Student: The target is hypoxanthine phosphoribosyltransferase: MPSPMEDIEEILITEEQLKAKVKELGEMITRDYEGKDLVLIGVLKGAIMFMSDLSRAIDLPLSIDFMAVSSYGSSTKSSGIVKIIKDHDIDIEGKDVLIVEDIIDSGLTLAYLRETLLGRKPRSLKICTILDKPERREADVKVDYCGFKIPDKFVVGYGLDYAEKYRNLPFIGVLKPELYK
The starting design is a 65-residue minibinder: MSEEERERRLRELIDRFIDEVRGHDLSDEDIADLIDQAAFLIRLRGLEFTQEVRDEVERRLRELQ

Here is the predicted structure of the unmutated complex.
């Protein structure tokens, strides 16, 4: 049986590197949100792995919620238009909200989600991502906590997928070009 | 930027927006959300989201229902 490792051109960020970064981010967020009413909102499905690890790395009595979004556009050319399949349930008015995403590239979807959530009048709203692809940026959106900046390569693993596969890889890997080109 | 160029860019942006949404099942709630997203995208490009533009976007979205 072929292993999904056969589809990976290179491991860009190892499991060990991810664990260390999540611990670092968790400690920073713990200090920054001490005494605040922290709500984490994970953006599904991509943030599922990072959100699970990050929430357990933050030593605060935080709340957890999710938004599930689906893109209207194609994977190669998208204006960042999304359908919200499931919105968060927690009333965020007056709360300290941290959006948790797997990756920011164009920033279009994240900029729209940020604007949407700001309209719900949280006390504060910040963004945490595990990955940043700054070369792809189209929208001016500030990322307050960032794990790794990566080159413009097609990556999978740690929640990131290709065609709903590879999310369960414990690392971030570059997918072989022949599989998606 | 001339008014003619501004209108051309607006028309092109709306056309792309509608093309990306085409083929999806759209409820009335979906249309309301998409109008808000269109406003965001249009303003992000430095263009105006007037009532006339809102009505046009809504009309085109409802044609897809």
């Amino acid at each position: 049986m072929p292993s999904p490792m056969e589809d990976i051109e290179e491991i860009l960020i190892t499991e060990e590197q991810l664990k260390a970064k999540v611990k670092e981010l968790g400690e920073m967020i713990t200090r920054d949100y001490e005494g605040k009413d922290l709500v984490l909102i994970g953006v599904l499905k991509g943030a599922i792995m990072f959100m699970s690890d990050l929430s357990r790395a933050i030593d605060l009595p935080l709340s957890i919620d999710f938004m599930a979004v689906s893109s209207y556009g194609s994977s190669t050319k998208s204006s960042g238009i999304v359908k919200i399949i499931k919105d968060h349930d927690i009333d965020i008015e007056g709360k300290d909200v941290l959006i948790v995403e797997d990756i920011i590239d164009s920033g279009l979807t994240l900029a729209y989600l940020r604007e949407t959530l700001l309209g719900r009048k949280p006390r504060s709203l910040k963004i945490c991502t595990i990955l940043d692809k700054p070369e792809r940026r189209e929208a001016d959106v500030k990322v307050d906590y960032c794990g790794f900046k990566i080159p413009d390569k097609f990556v999978v693993g740690y929640g990131l997928d290709y065609a709903e596969k590879y999310r369960n890889l414990p690392f971030i890997g570059v997918l072989k070009p022949e599989l998606y080109k | 930027m001339s008014e003619e160029e501004r209108e051309r860019r607006l028309r092109e942006l709306i056309d792309r927006f509608i093309d990306e949404v085409r083929g999806h099942d759209l409820s009335d709630e979906d249309i309301a959300d998409l109008i808000d997203q269109a406003a965001f995208l249009i303003r992000l490009r430095g263009l105006e989201f007037t009532q006339e533009v809102r009505d046009e976007v809504e009309r085109r979205l409802r044609e897809l229902q």
How does it sit?

Tutor: Every structure and binding effect here is computed, not measured. On the binder's first helix, F17 rests against target I81, V21 meets Y72, and E20 lies along the loop containing both, hydrogen-bonding to S79. Binder H24, in the connecting loop, also meets Y72. On the second helix, D30 and R45 form salt bridges with target K83 and E138, L34 touches Y72, and L41 touches I81. Binder Q37 bonds to the V82 backbone and contacts Y112, while F40 covers A111, Y112 and E115 on a target helix. We compare each variant with the reference, meaning the best design so far.

Student: Would a variant with L to K at position 34 and L to G at position 41 be preferred over the reference?

Tutor: No, the reference is predicted to bind far better. No reliable pose emerges. Both leucines offer hydrophobic surface, to target Y72 and I81, so adding charge to one and stripping away the other plausibly undermines the fit.

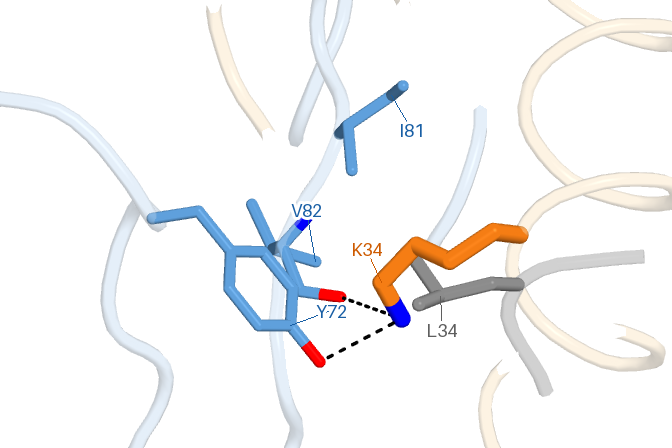
L to K at position 34, with the old side chain gray, the new one orange, and target Y72, I81 and V82 blue. Dashes in these pictures mark polar contacts in a single prediction; some don't hold up in repeat predictions, and the text doesn't count them.

Student: Is E to W at position 20 with Q to Y at position 37 a downgrade?

Tutor: Yes, a large predicted downgrade. The binder cannot be placed with confidence. The original side chains hydrogen-bond to target S79 and V82, and these rings may not reproduce that geometry.

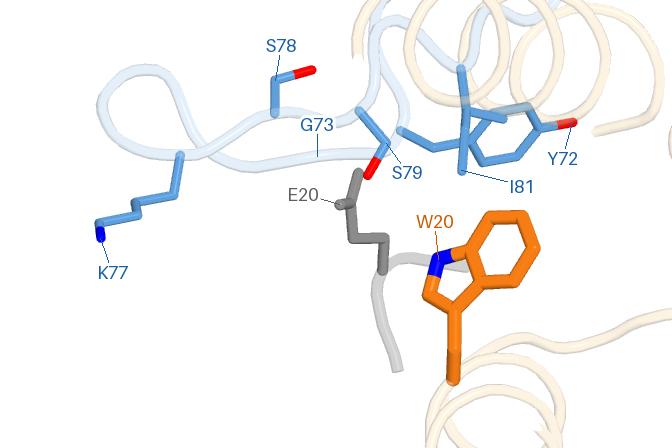
E to W at position 20, overlaid on the earlier pose, near target G73, S78, S79 and I81.

Student: Do D to T at position 36 and L to V at position 41 push affinity up or down?

Tutor: Far down, in the prediction. Binder D36 only grazes target Y112, while L41 lies against I81. The new contacts are uncertain, but both replacements branch close to the backbone, which could unsettle the second helix.

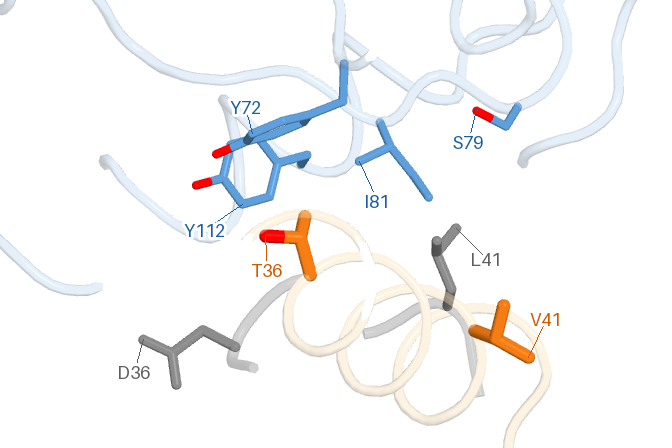
L to V at position 41 and D to T at position 36, with target Y72, S79, I81 and Y112.

Student: How would you label F to L at position 17, E to P at position 20 and Q to R at position 37: beneficial, detrimental or neutral?

Tutor: Strongly detrimental, as modelled. No convincing complex appears. Proline may disrupt the first helix beside target S79, though the residues facing I81 and V82 change too.

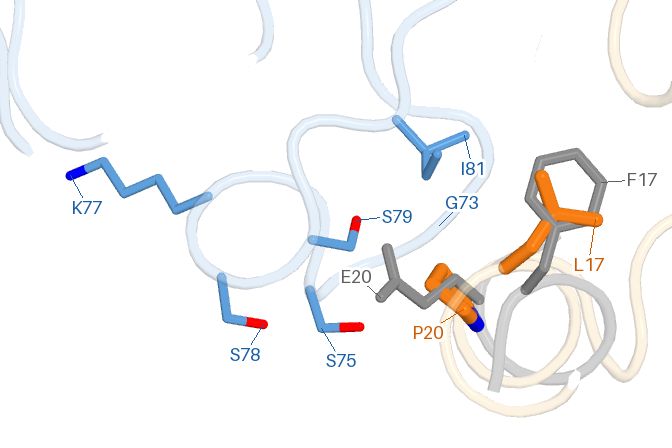
E to P at position 20 and F to L at position 17, near target G73, S79 and I81.

Student: F to Y at position 17, D to N at position 25 and R to Q at position 45 would impair recognition. True?

Tutor: True, recognition is predicted to suffer. Binder Y17 still meets target I81, and loop position 25 makes no lasting contact either way. Q45 loses the salt bridge to target E138, one possible cause.

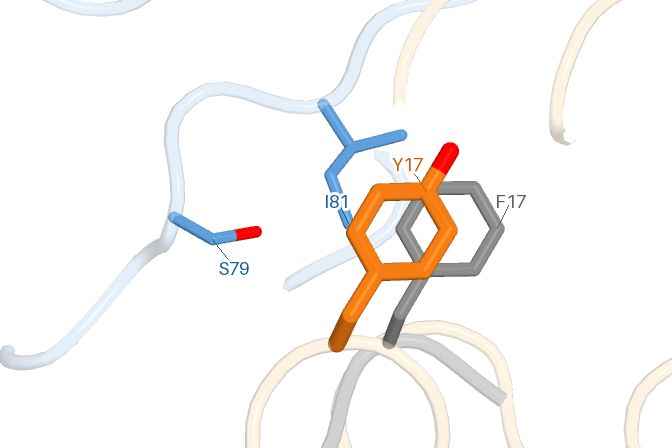
F to Y at position 17, beside target S79 and I81.

Student: With E to A at position 20 and D to Q at position 33, would the complex be more or less stable?

Tutor: More stable, by prediction, so this becomes the reference. Binder A20 gives up the bonds to target S79 but forms a backbone-to-backbone hydrogen bond with G73, perhaps because a small side chain allows a closer approach. Where D33 merely brushes target Y112, the longer Q33 contacts I84 and bonds to its backbone. Binder L26 also gains contact with Y72. Either change could be responsible.

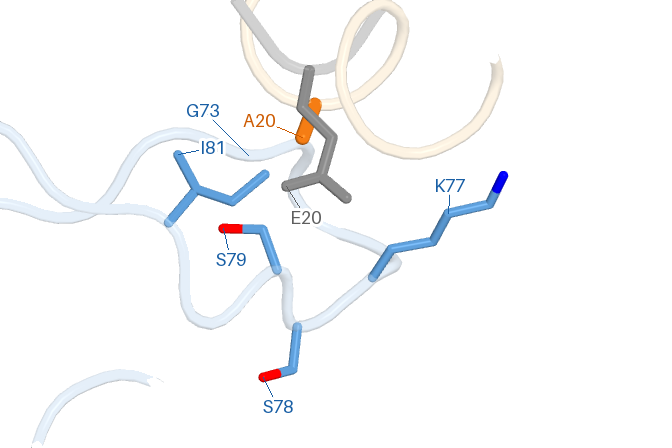
E to A at position 20, with target G73, S78, S79 and I81.

Student: Would H to I at position 24 with L to F at position 41 be preferred?

Tutor: No, the reference is expected to bind better. Binder F41 makes fuller contact, with target G80, I81 and L108. However, I24, while still touching Y72, cannot make histidine's side-chain bond to the G73 backbone. Binder A20's bond and R45's salt bridge also disappear, and these losses may outweigh the added packing.

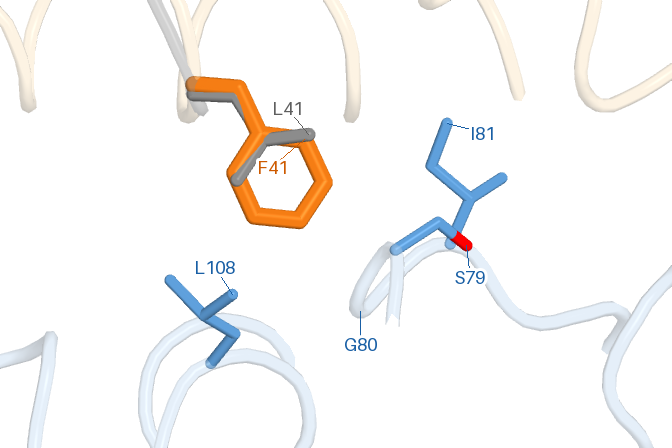
L to F at position 41, near target S79, G80, I81 and L108.

Student: Should R to E at position 9 with Q to W at position 37 count as a downgrade?

Tutor: No, essentially a lateral move in the prediction, so the reference stays. Position 9 makes no lasting target contact. Binder W37 keeps the bond to the V82 backbone, presumably through its ring NH, and adds packing against V82 and L108. Elsewhere, binder V21 and D30 gain contacts while L26 and R45 lose theirs, perhaps evening things out.

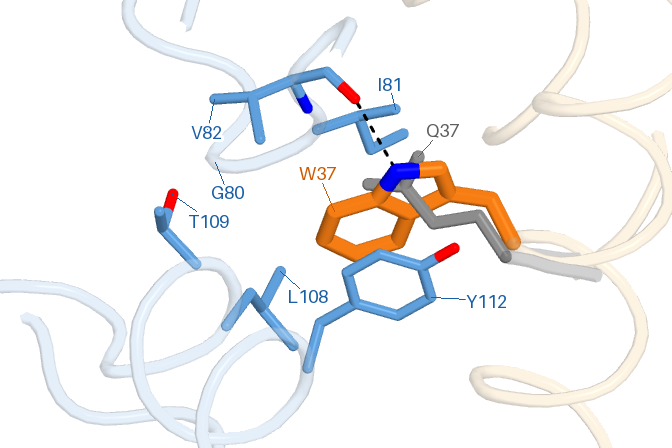
Q to W at position 37, among target I81, V82, L108 and Y112.

Student: Which way does affinity move with R to E at position 9, D to Q at position 36 and Q to W at position 37?

Tutor: Up, as computed, and all three changes carry forward. Binder W37 again bonds to target V82 and lies against I81 and Y112. Only Q36 distinguishes this from the previous variant, so it appears to help in this setting. It just grazes Y112, as D36 does, so contacts don't explain the gain; removing a charge or steadying the helix might.

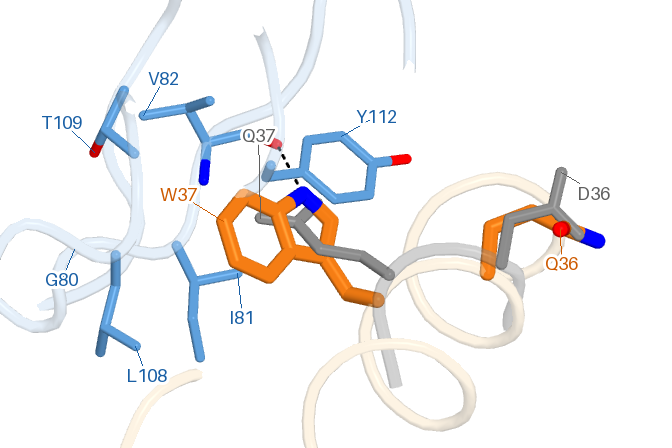
Q to W at position 37 and D to Q at position 36, with target I81, V82 and Y112.

Student: Choose a label for F to W at position 17, Q to F at position 36 and F to K at position 40.

Tutor: Detrimental, by a wide predicted margin. The binder finds no dependable placement. Lysine may poorly replace the flat ring covering target A111 and Y112, and either new aromatic could crowd the interface.

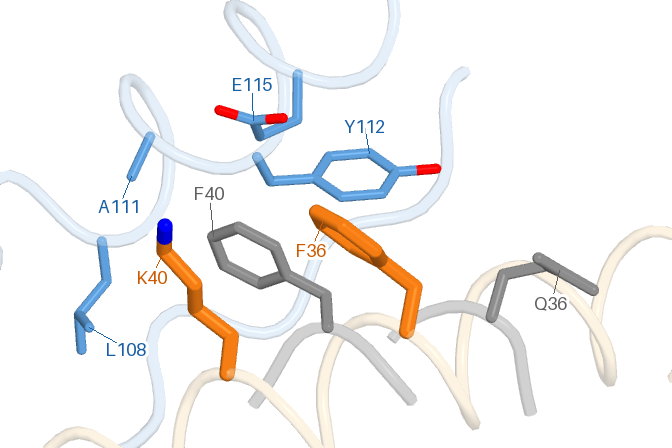
F to K at position 40 and Q to F at position 36, facing target A111, Y112 and E115.

Student: Is it true that V to Y at position 21 with Q to H at position 33 would impair recognition?

Tutor: True, predicted recognition falls sharply. With the pose unresolved, we can only infer that tyrosine is too bulky beside target Y72, or that histidine misses glutamine's bond to the I84 backbone.

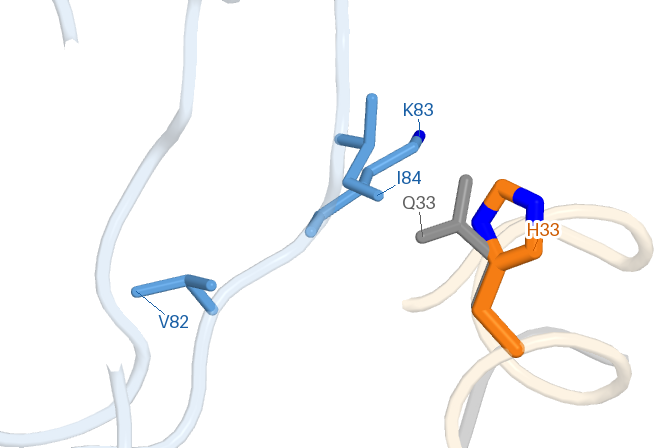
Q to H at position 33, overlaid on the earlier pose, beside target V82, K83 and I84.

Student: Would H to V at position 24 and W to Q at position 37 make the complex more or less stable?

Tutor: Much less stable, as modelled. Binder Q37 retains tryptophan's partners, though with a smaller surface. V24 still touches target Y72, but both bonds to G73, from binder positions 24 and 20, vanish. That echoes the isoleucine variant and suggests H24 helps secure this target loop.

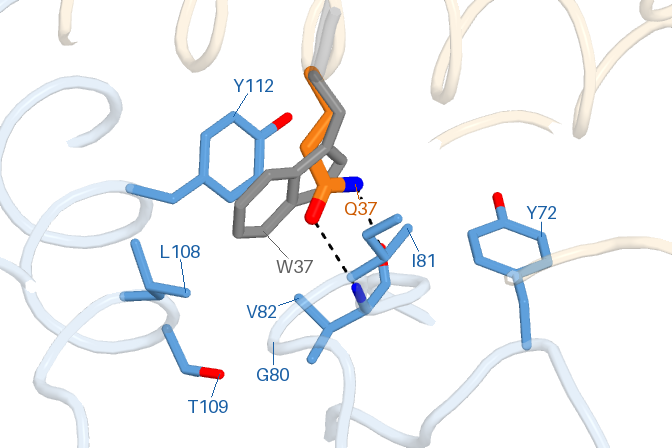
W to Q at position 37, among target I81, V82, L108 and Y112.

Student: Would R to Q at position 11, D to E at position 19 and R to K at position 22 be preferred?

Tutor: No; neither design is predicted to bind better, and the reference stays. None of these binder positions steadily touches the target before or after, which fits the result.

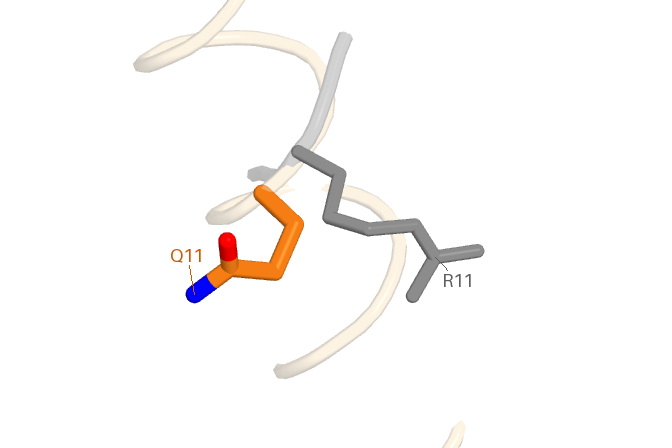
R to Q at position 11, with no target residue close enough to draw.

Student: Are E to K at position 29, D to N at position 30 and Q to F at position 33 a downgrade?

Tutor: Yes, a steep one in the prediction. Binder K29 loses contact with target K83, and N30 trades the salt bridge there for a hydrogen bond. F33 touches more residues but loses the I84 backbone bond, and both G73 bonds go. New contacts, including a salt bridge from binder R43 to E115, apparently cannot compensate.

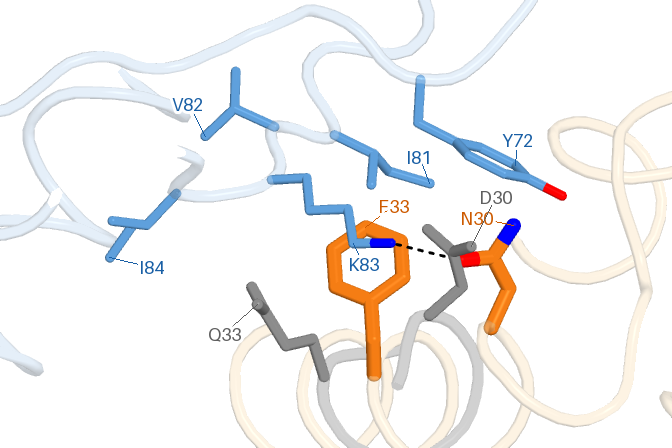
Q to F at position 33 and D to N at position 30, near target Y72, K83 and I84.

Student: Do F to V at position 17, Q to W at position 33 and F to M at position 40 raise or lower affinity?

Tutor: They greatly lower predicted affinity. Each replacement keeps its packing partners, but W33 lacks the bond to target I84, and the G73 bonds disappear again. Binder R16 gains links to S79 and E138, which seem a poor substitute.

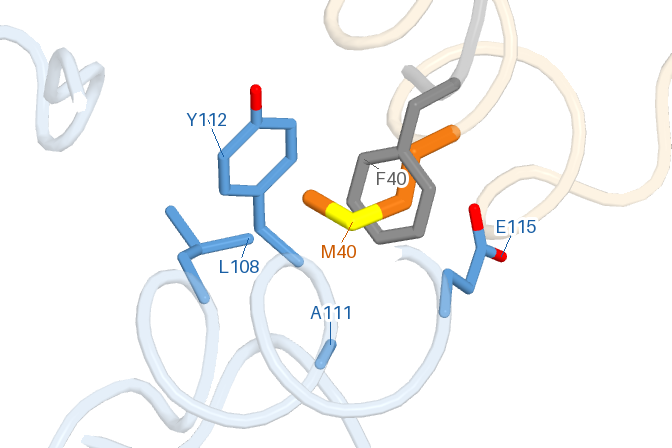
F to M at position 40, against target L108, A111, Y112 and E115.

Student: Is F to W at position 17 with L to K at position 44 beneficial, detrimental or neutral?

Tutor: Heavily detrimental, as computed. Binder W17 still meets target I81, and K44 rests on A139, where leucine only skims L108 and A139. These contacts don't account for so large a drop.

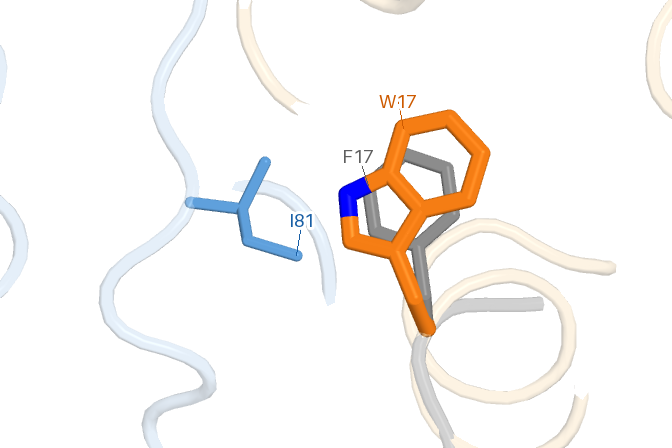
F to W at position 17, beside target I81.

Student: V to M at position 21 with Q to E at position 33 would impair recognition. True?

Tutor: True, severe impairment is predicted. No trustworthy pose results. Glutamate has glutamine's shape but lacks its amide donor, which the target I84 backbone may need. Methionine might also crowd Y72.

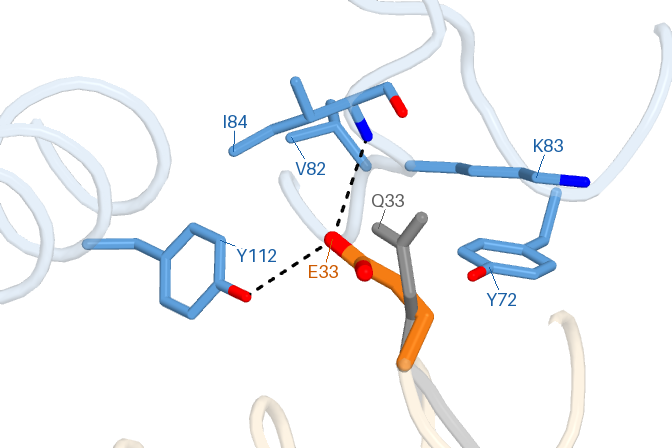
Q to E at position 33, with target Y72, V82, K83 and I84.

Student: With D to E at position 19 and L to G at position 44, would the complex be more or less stable?

Tutor: More stable, by prediction, and both changes are kept. Neither new residue steadily touches the target, so contacts leave the gain unexplained. E19 also appears in an earlier neutral variant, which points toward G44 without isolating it.

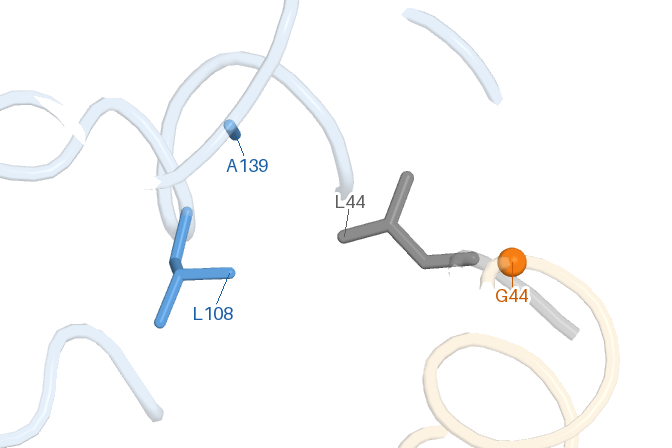
L to G at position 44, near target L108 and A139.

Student: Which design is best overall?

Tutor: This latest reference, predicted to bind far better than the start: MSEEERERELRELIDRFIEAVRGHDLSDEDIAQLIQWAAFLIRGRGLEFTQEVRDEVERRLRELQ
It carries E9, E19, A20, Q33, Q36, W37 and G44. Its modelled interface is confident, and binder Q36 now hydrogen-bonds to target Y112.

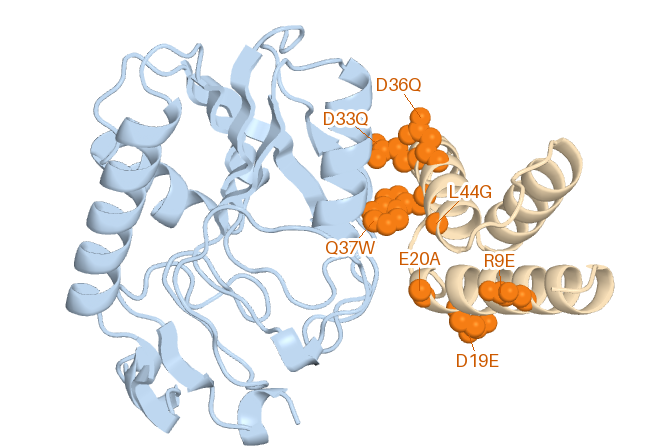
The final complex, with the target pale blue, the binder pale orange, and side chains that differ from the start as orange spheres.

Student: What does this target want from a binder?

Tutor: The predictions favor hydrogen bonds to exposed target backbone: binder H24 to G73, Q33 to I84 and W37 to V82. Around these they favor hydrophobic cover, with F17 on target I81, V21 and L34 on Y72, and F40 on the helix bearing Y112. An acidic D30 complements target K83, while a small residue at binder position 20 and a neutral amide at 36 accompany gains.

They disfavor variants that replace H24, Q33, F17 or F40, enlarge V21, or disturb L34 and L41, although these changes come in combinations, so individual blame is uncertain. Above all, they argue against gaining extra packing at the cost of the bonds to target G73 and I84.